Target, a molybdopterin converting factor (possibly one domain of it) from an unclassified Flavihumibacter: MNSEINIMVFGQLAELTGSTSVRVNLPEDTESLKKLLLQQFPVLVNYNFIIAVDKRTITENSNLYEGATIAILPPFSGG

Starting binder, a nanobody: QVQLVETGGGLVQAGGSLRLSCAASGNTSGIGAMGWYRQAPGKQRELVAAIYSGNYDVYADSVQGRFTISRDNAKNAVYLQMNSLTPEDTAVYFCNAAARGSVSPRGYYDYWGQGTQVTVSS

Predicted complex (target, then binder):
Amino acid sequence: MNSEINIMVFGQLAELTGSTSVRVNLPEDTESLKKLLLQQFPVLVNYNFIIAVDKRTITENSNLYEGATIAILPPFSGG
Amino acid sequence: QVQLVETGGGLVQAGGSLRLSCAASGNTSGIGAMGWYRQAPGKQRELVAAIYSGNYDVYADSVQGRFTISRDNAKNAVYLQMNSLTPEDTAVYFCNAAARGSVSPRGYYDYWGQGTQVTVSS
Repeated sequence: MNSEINIMVFGQLAELTGSTSVRVNLPEDTESLKKLLLQQFPVLVNYNFIIAVDKRTITENSNLYEGATIAILPPFSGG
Repeated sequence: QVQLVETGGGLVQAGGSLRLSCAASGNTSGIGAMGWYRQAPGKQRELVAAIYSGNYDVYADSVQGRFTISRDNAKNAVYLQMNSLTPEDTAVYFCNAAARGSVSPRGYYDYWGQGTQVTVSS
């Protein structure tokens, strides 16, 4: 069953996507999610962003599931 | 411009708790997110926790369930409650704030505090 999921979009990323909320079909994992977002919003290729799943920042490819809360966040710079 | 001042660091035994505070001053109206990073000797600086608009809080996997970030918008302050501390949490903790005035997603106008030492003894 293919479900849509809502992705919360924070900071300048919301200007690039045009919304603080984006819907996509639920992909299998976070790398697939990144690909879908880049397909829908090609401008994102020029920006780094952090994926958070259930409020945990993702540092490696992770499985996604129905009911997960997902956000894309601008990174803090290293200064 | 914004100045960040951390307080609350110190020495604590394993299993103990500390609460870090970070107060922002200056032109704070443009701050969109605040957070905490830490750096142990010989290691890279790593994200610990951050809080974005609408009080959306995120955590590194290593601190999930033990640490809680919160924000007081009236005081322009962010807090990190650290529970169940272990020696691996020993580090300098830095407050960070991301200003919305940047034209770059790299956080070009990020502000950093001076850091506060947390030492967890075994």

The site on the target spans strand residues M8, A71 and L73, loop residues F10 and K55 to T57, a helical stretch from Q12 to L16, and the C-terminal tail, P74 to G79. The starting binder lays CDR2 across the strands and surrounds the tail's F76 with small and aromatic side chains. Numbering runs sequentially along each chain, with no antibody scheme.

All structures and binding outcomes here are computed from models of the complex, not measured. Each variant is compared with the reference, the best design up to that point.

## Variant 1: G32D and N96E

With G32D in CDR1 and N96E in CDR3, the nanobody is predicted to bind better. N96 rests against the target's F76, whereas the longer E96 hydrogen-bonds to the backbone of the target's G78. D32 only grazes the target's G11. Reaching further along the tail may help, though the substitutions are not tested separately. Both enter the reference.

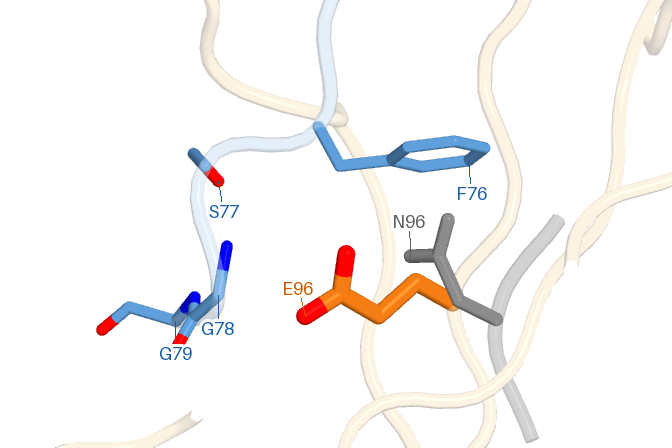
N96E beside target residues F76 to G79, with the old side chain gray, the new one orange and the target's residues blue. In every panel, a dashed line is a polar contact in that particular model; the text follows the consensus of the predictions, so the two can differ.

## Variant 2: Y52F and Y109S

Pairing Y52F in CDR2 with Y109S in CDR3 has a negative predicted effect. F52 keeps the tyrosine's contacts with target F10, L73 and P74 and adds F76, but has no hydroxyl to bond to the P74 backbone. S109 gives up a faint contact with target S77. The lost hydrogen bond is a plausible cause, and the reference stays.

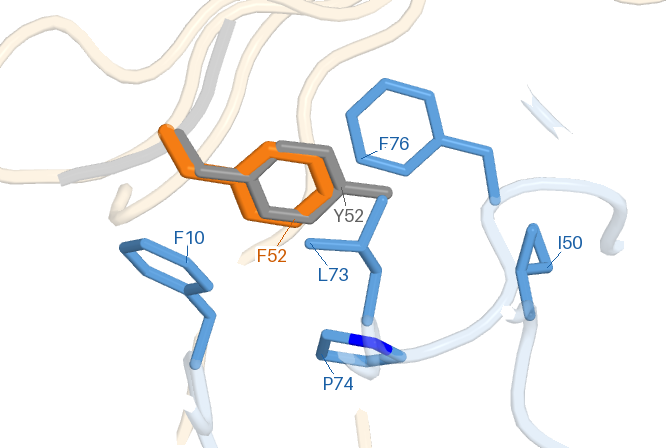
Y52F among target residues F10, L73, P74 and F76.

## Variant 3: Y52M

Y52M alone is predicted to weaken binding. Methionine lies against target F10, L73 and F76, but loses both the contact and the hydrogen bond with P74. A flexible hydrophobic chain seems an incomplete substitute for a ring with a polar tip, so Y52 is kept.

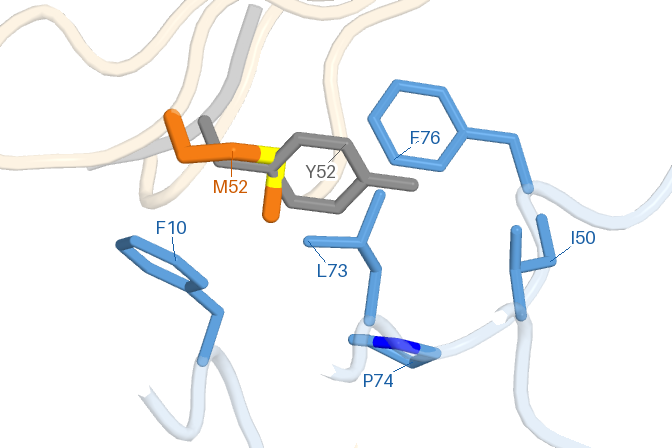
Y52M with target residues F10, L73, P74 and F76.

## Variant 4: V58W and P105M

A variant carrying V58W in CDR2 and P105M in CDR3 is much less likely to bind, by the model. In the reference, V58 nestles against target K55, T57 and L73, while P105 only skims target N46 to N48. The variant cannot be placed reliably, so its contacts are unknown. Tryptophan may be too large for the valine's space. Neither substitution is kept.

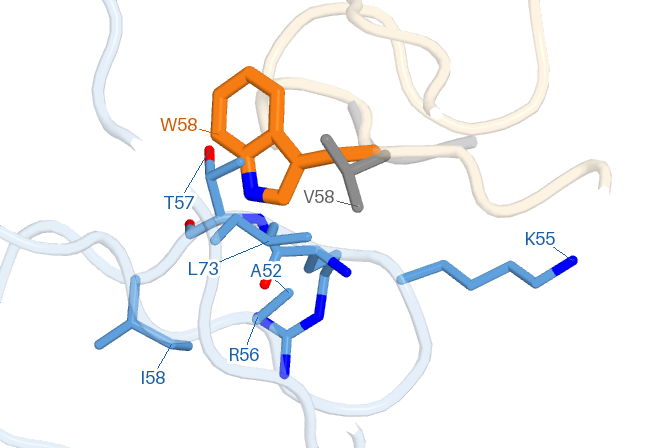
V58W, laid onto the earlier design's pose, near target residues K55, T57 and L73.

## Variant 5: E96N and Y109D

The CDR3 substitutions E96N and Y109D are predicted to weaken binding. Back to asparagine, position 96 loses its hydrogen bond to target G78 and only brushes F76, while D109 makes no lasting contact. This fits a useful role for E96, although position 109 could also contribute. The reference is unchanged.

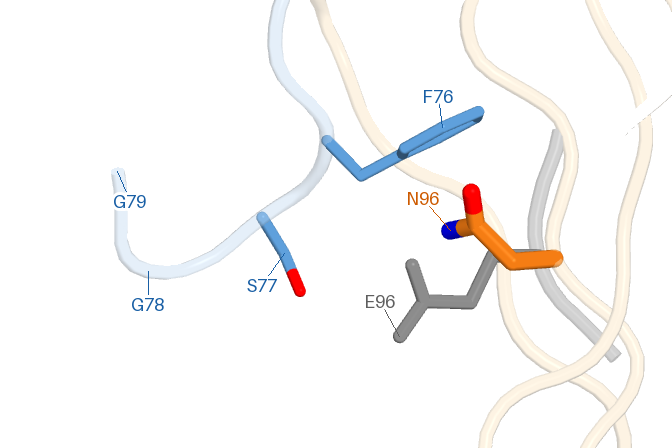
E96N beside target residues F76 to G79.

## Variant 6: R106Y and D110Y

For R106Y with D110Y, both in CDR3, the predicted effect is positive. R106 hardly reaches target N48, and D110 has no steady partner in the reference. Y106 now leans on target L16, and Y110 lies against F76 and S77 while hydrogen-bonding to the P75 backbone. The binder's G107 and Y108 also gain hydrogen bonds to target Q12. The rings appear to cover surface that the charged residues left unused, and both are carried forward.

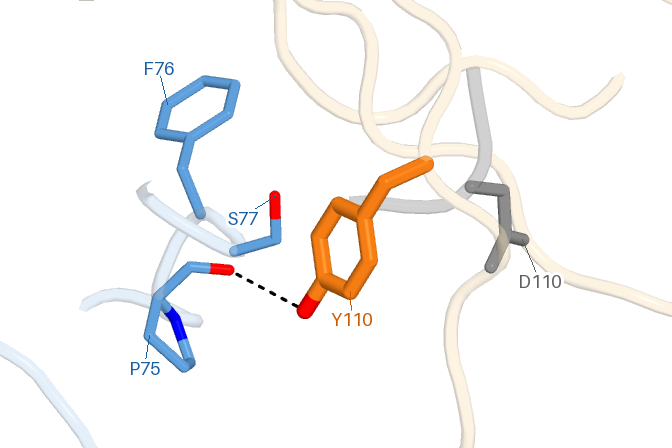
D110Y next to target residues P75, F76 and S77.

## Variant 7: G35I and Y52F

Combining G35I in CDR1 with Y52F gives a design predicted to bind worse. I35 presses against target F76, which glycine scarcely reaches, but the binder's A33 and Y37 lose touch with that ring. F52 again lacks the hydrogen bond to target P74. Crowding, the missing hydroxyl or both could be responsible, and the pair is dropped.

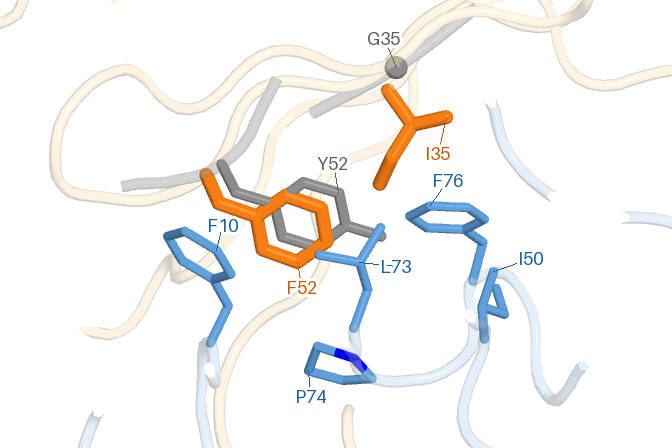
Y52F and G35I with target residues F10, L73, P74 and F76.

## Variant 8: Y52D and Y110D

Y52D and Y110D together make binding less likely, by the model. The pose shifts, and D52 retains only target F10 from the tyrosine's partners. D110 hydrogen-bonds to target S77 but gives up P75 and F76. Short, charged side chains probably cover this largely nonpolar surface poorly, so both tyrosines stay.

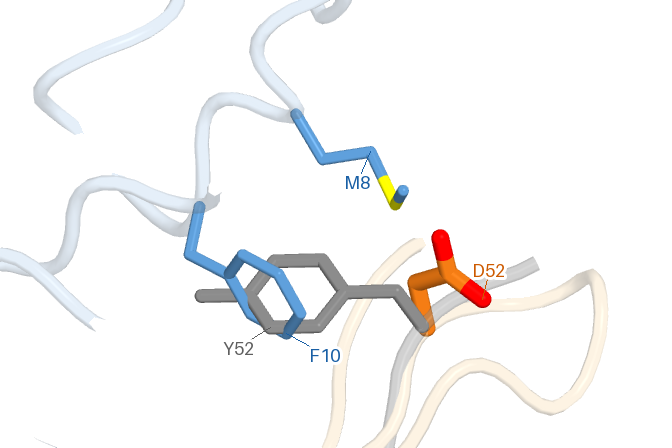
Y52D near target residues M8 and F10, with the old binder laid onto the new pose.

## Variant 9: A98E

The predicted effect of A98E, in CDR3, is negative. Alanine sits against target F76, whereas glutamate only grazes P74, and the binder's A33 and A50 also lose F76. A carboxylate is costly to bury without a partner, which may explain the disturbance around the ring. The reference keeps A98.

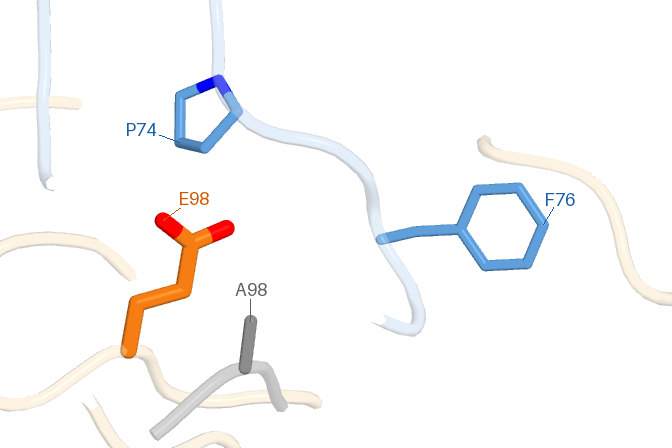
A98E beside target residues P74 and F76.

## Variant 10: Y108R

Y108R, in CDR3, leaves predicted binding about the same. Tyrosine touches target Q12 and P74 and hydrogen-bonds to the Q12 backbone. Arginine also bonds to Q12 and touches P74, and it adds a bond to the P75 backbone as the binder's Y110 loses its own. The exchange looks roughly even, and Y108 stays.

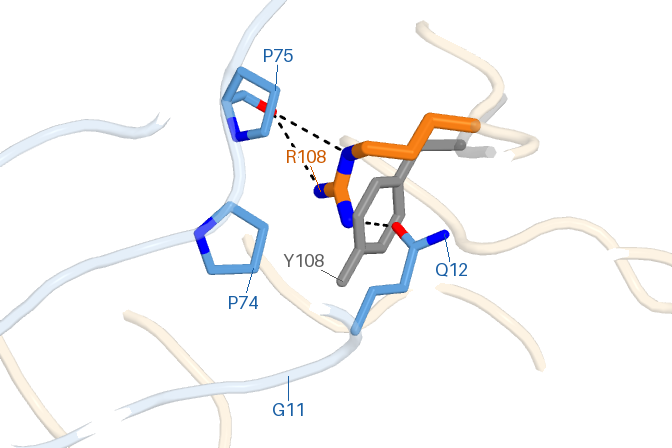
Y108R among target residues G11, Q12, P74 and P75.

## Variant 11: Y56K and G107Y

With Y56K in CDR2 and G107Y in CDR3, the design is predicted to bind far worse. The binder's Y56 spreads across target M8, F10, K55, A71 and L73, of which lysine keeps only F10. Y107 loses the glycine's backbone hydrogen bond to target Q12. Two parts of the interface suffer at once, and neither substitution is adopted.

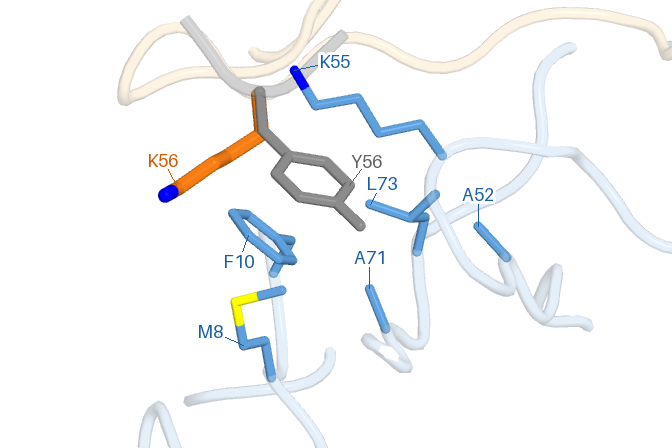
Y56K facing target residues M8, F10, K55, A71 and L73.

## Variant 12: Y56R

On its own, Y56R has a strongly negative predicted effect. Arginine reaches target M8 and F10, but loses A71 and L73 and brings positive charge close to the target's K55. Lost hydrophobic cover and charge repulsion are the likely reasons, suggesting that position 56 could also account for much of the previous result. The tyrosine remains.

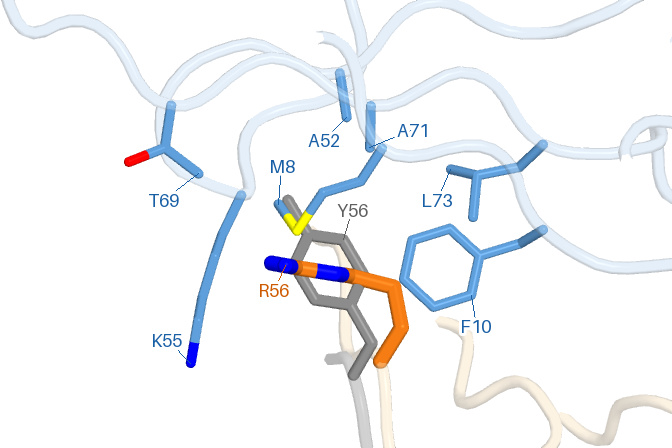
Y56R near target residues M8, F10, K55, A71 and L73.

## Variant 13: A33Y and E96Y

A33Y in CDR1 plus E96Y is predicted to weaken binding. Y33 extends the alanine's contact with target F76 to P74 and P75, hydrogen-bonding to the P75 backbone. Y96 touches F76 and bonds to its backbone, but loses the hydrogen bonds that E96 makes to target S77 in this reference. The binder's A98 also loses F76. The new contacts apparently fail to repay those displaced, and the reference holds.

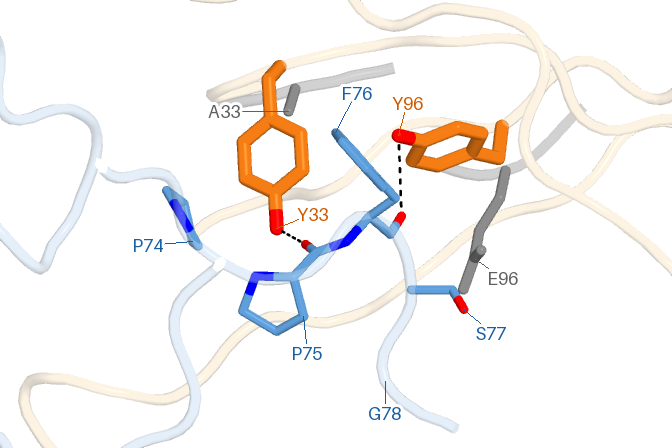
E96Y and A33Y around target residues P74 to G78.

## Variant 14: V58D and Y108N

The model makes binding far less likely with V58D and Y108N. No dependable pose emerges, so any explanation rests on the old contacts. Aspartate would put charge where valine meets target L73, and asparagine would remove the ring lying against target Q12 and P74. Either could matter, and both are discarded.

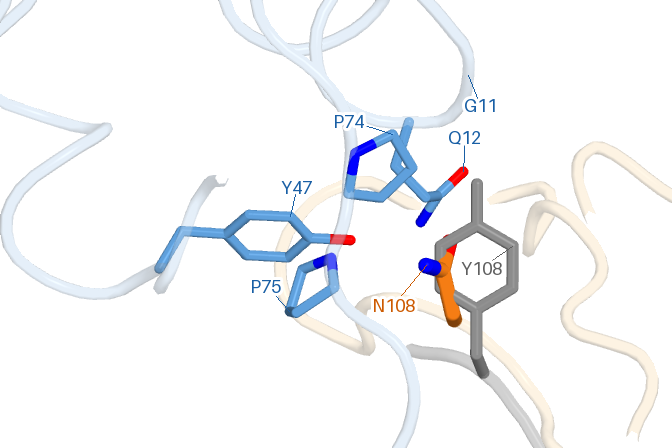
Y108N with target residues G11, Q12, P74 and P75.

## Variant 15: Y52H

The Y52H variant is predicted to bind much worse. Histidine keeps target F10 and L73 but loses F76, P74 and the backbone hydrogen bond. Its smaller, more polar ring seems unable to link the target's strands to its tail, though the contacts do not fully explain the size of the drop. Y52 is retained.

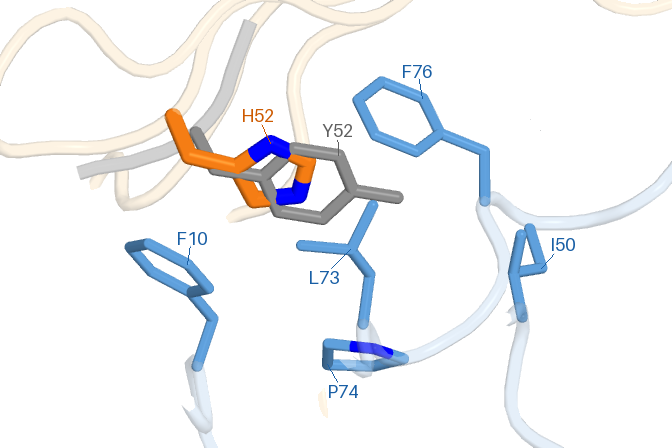
Y52H among target residues F10, L73, P74 and F76.

## Variant 16: Y106F and Y110F

Together, Y106F and Y110F have a neutral predicted effect. F106 keeps target L16 and adds Y47, while F110 keeps target F76 and S77 without the hydrogen bond to P75. At these positions the rings appear to matter more than the hydroxyls. The reference keeps its tyrosines.

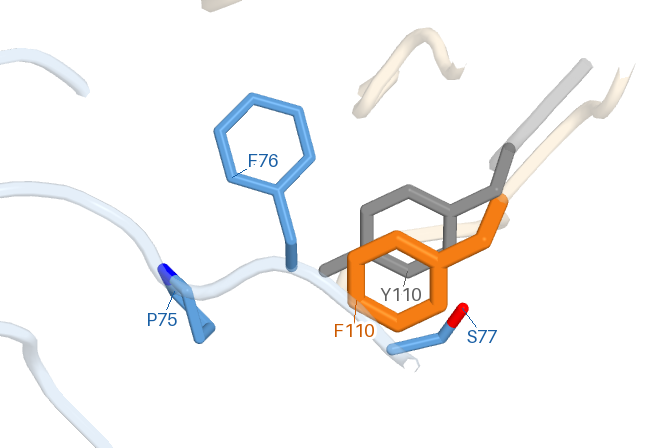
Y110F beside target residues P75, F76 and S77.

## Variant 17: A98L

A98L is predicted to strengthen binding. Leucine preserves the alanine's contact with target F76 and extends to P74, although the binder's Y110 loses its hydrogen bond to P75. Set beside A98E, this suggests that there is room for a larger side chain here if it is nonpolar. L98 joins the reference.

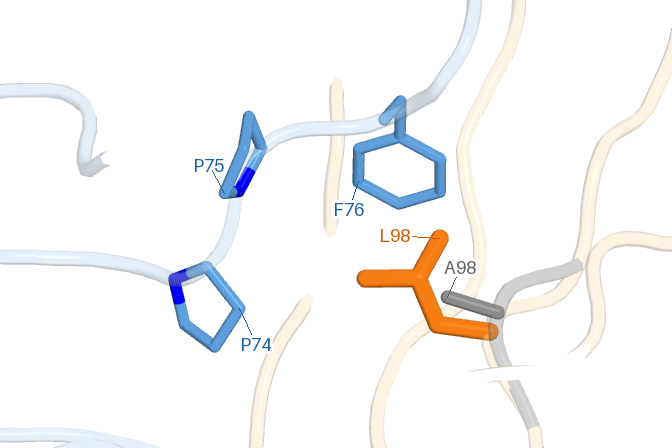
A98L against target residues P74, P75 and F76.

## The resulting design

The best design carries G32D, N96E, A98L, R106Y and D110Y. It is predicted to bind far better than the starting nanobody, and its interface is modeled with confidence.

Final sequence: QVQLVETGGGLVQAGGSLRLSCAASGNTSGIDAMGWYRQAPGKQRELVAAIYSGNYDVYADSVQGRFTISRDNAKNAVYLQMNSLTPEDTAVYFCEALARGSVSPYGYYYYWGQGTQVTVSS

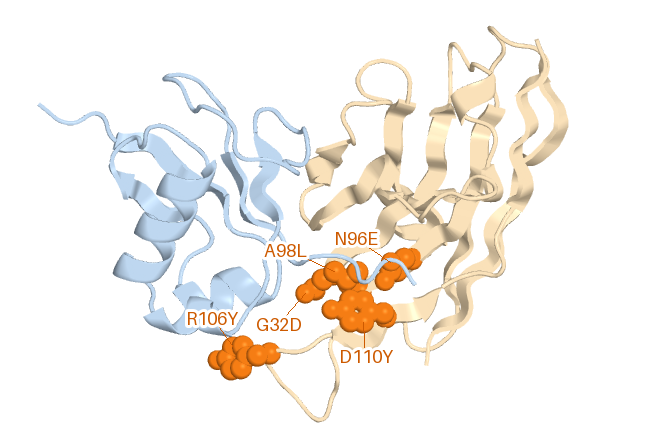
The whole final complex, with the target pale blue, the binder pale orange and the side chains that differ from the start as orange spheres.

The predictions favor a binder that covers the target's hydrophobic strand surface and holds its tail. In CDR2, they favor tyrosine at 56, across target M8, F10, A71 and L73, and tyrosine at 52, which combines nonpolar contact with a hydrogen bond to the target's P74 backbone. Compact V58 looks worth keeping, although its replacements come only in pairs. The binder's D57 salt bridge to target K55 and Y59 backbone bonds complete this side but are never varied.

Around target F76, the models favor leucine at binder position 98 and an aromatic ring at 110, with glutamate at 96 hydrogen-bonding to target S77 and G78. Toward the helix, they favor a ring at 106 against target L16, and accept tyrosine or arginine at 108 beside target Q12.

By these predictions, the things to avoid are positive charge at binder position 56, negative charge at 98 and any of the tested replacements for Y52. Extra bulk at 33, 35, 58 or 107 also calls for caution, since it appears only in paired substitutions that are predicted to bind worse.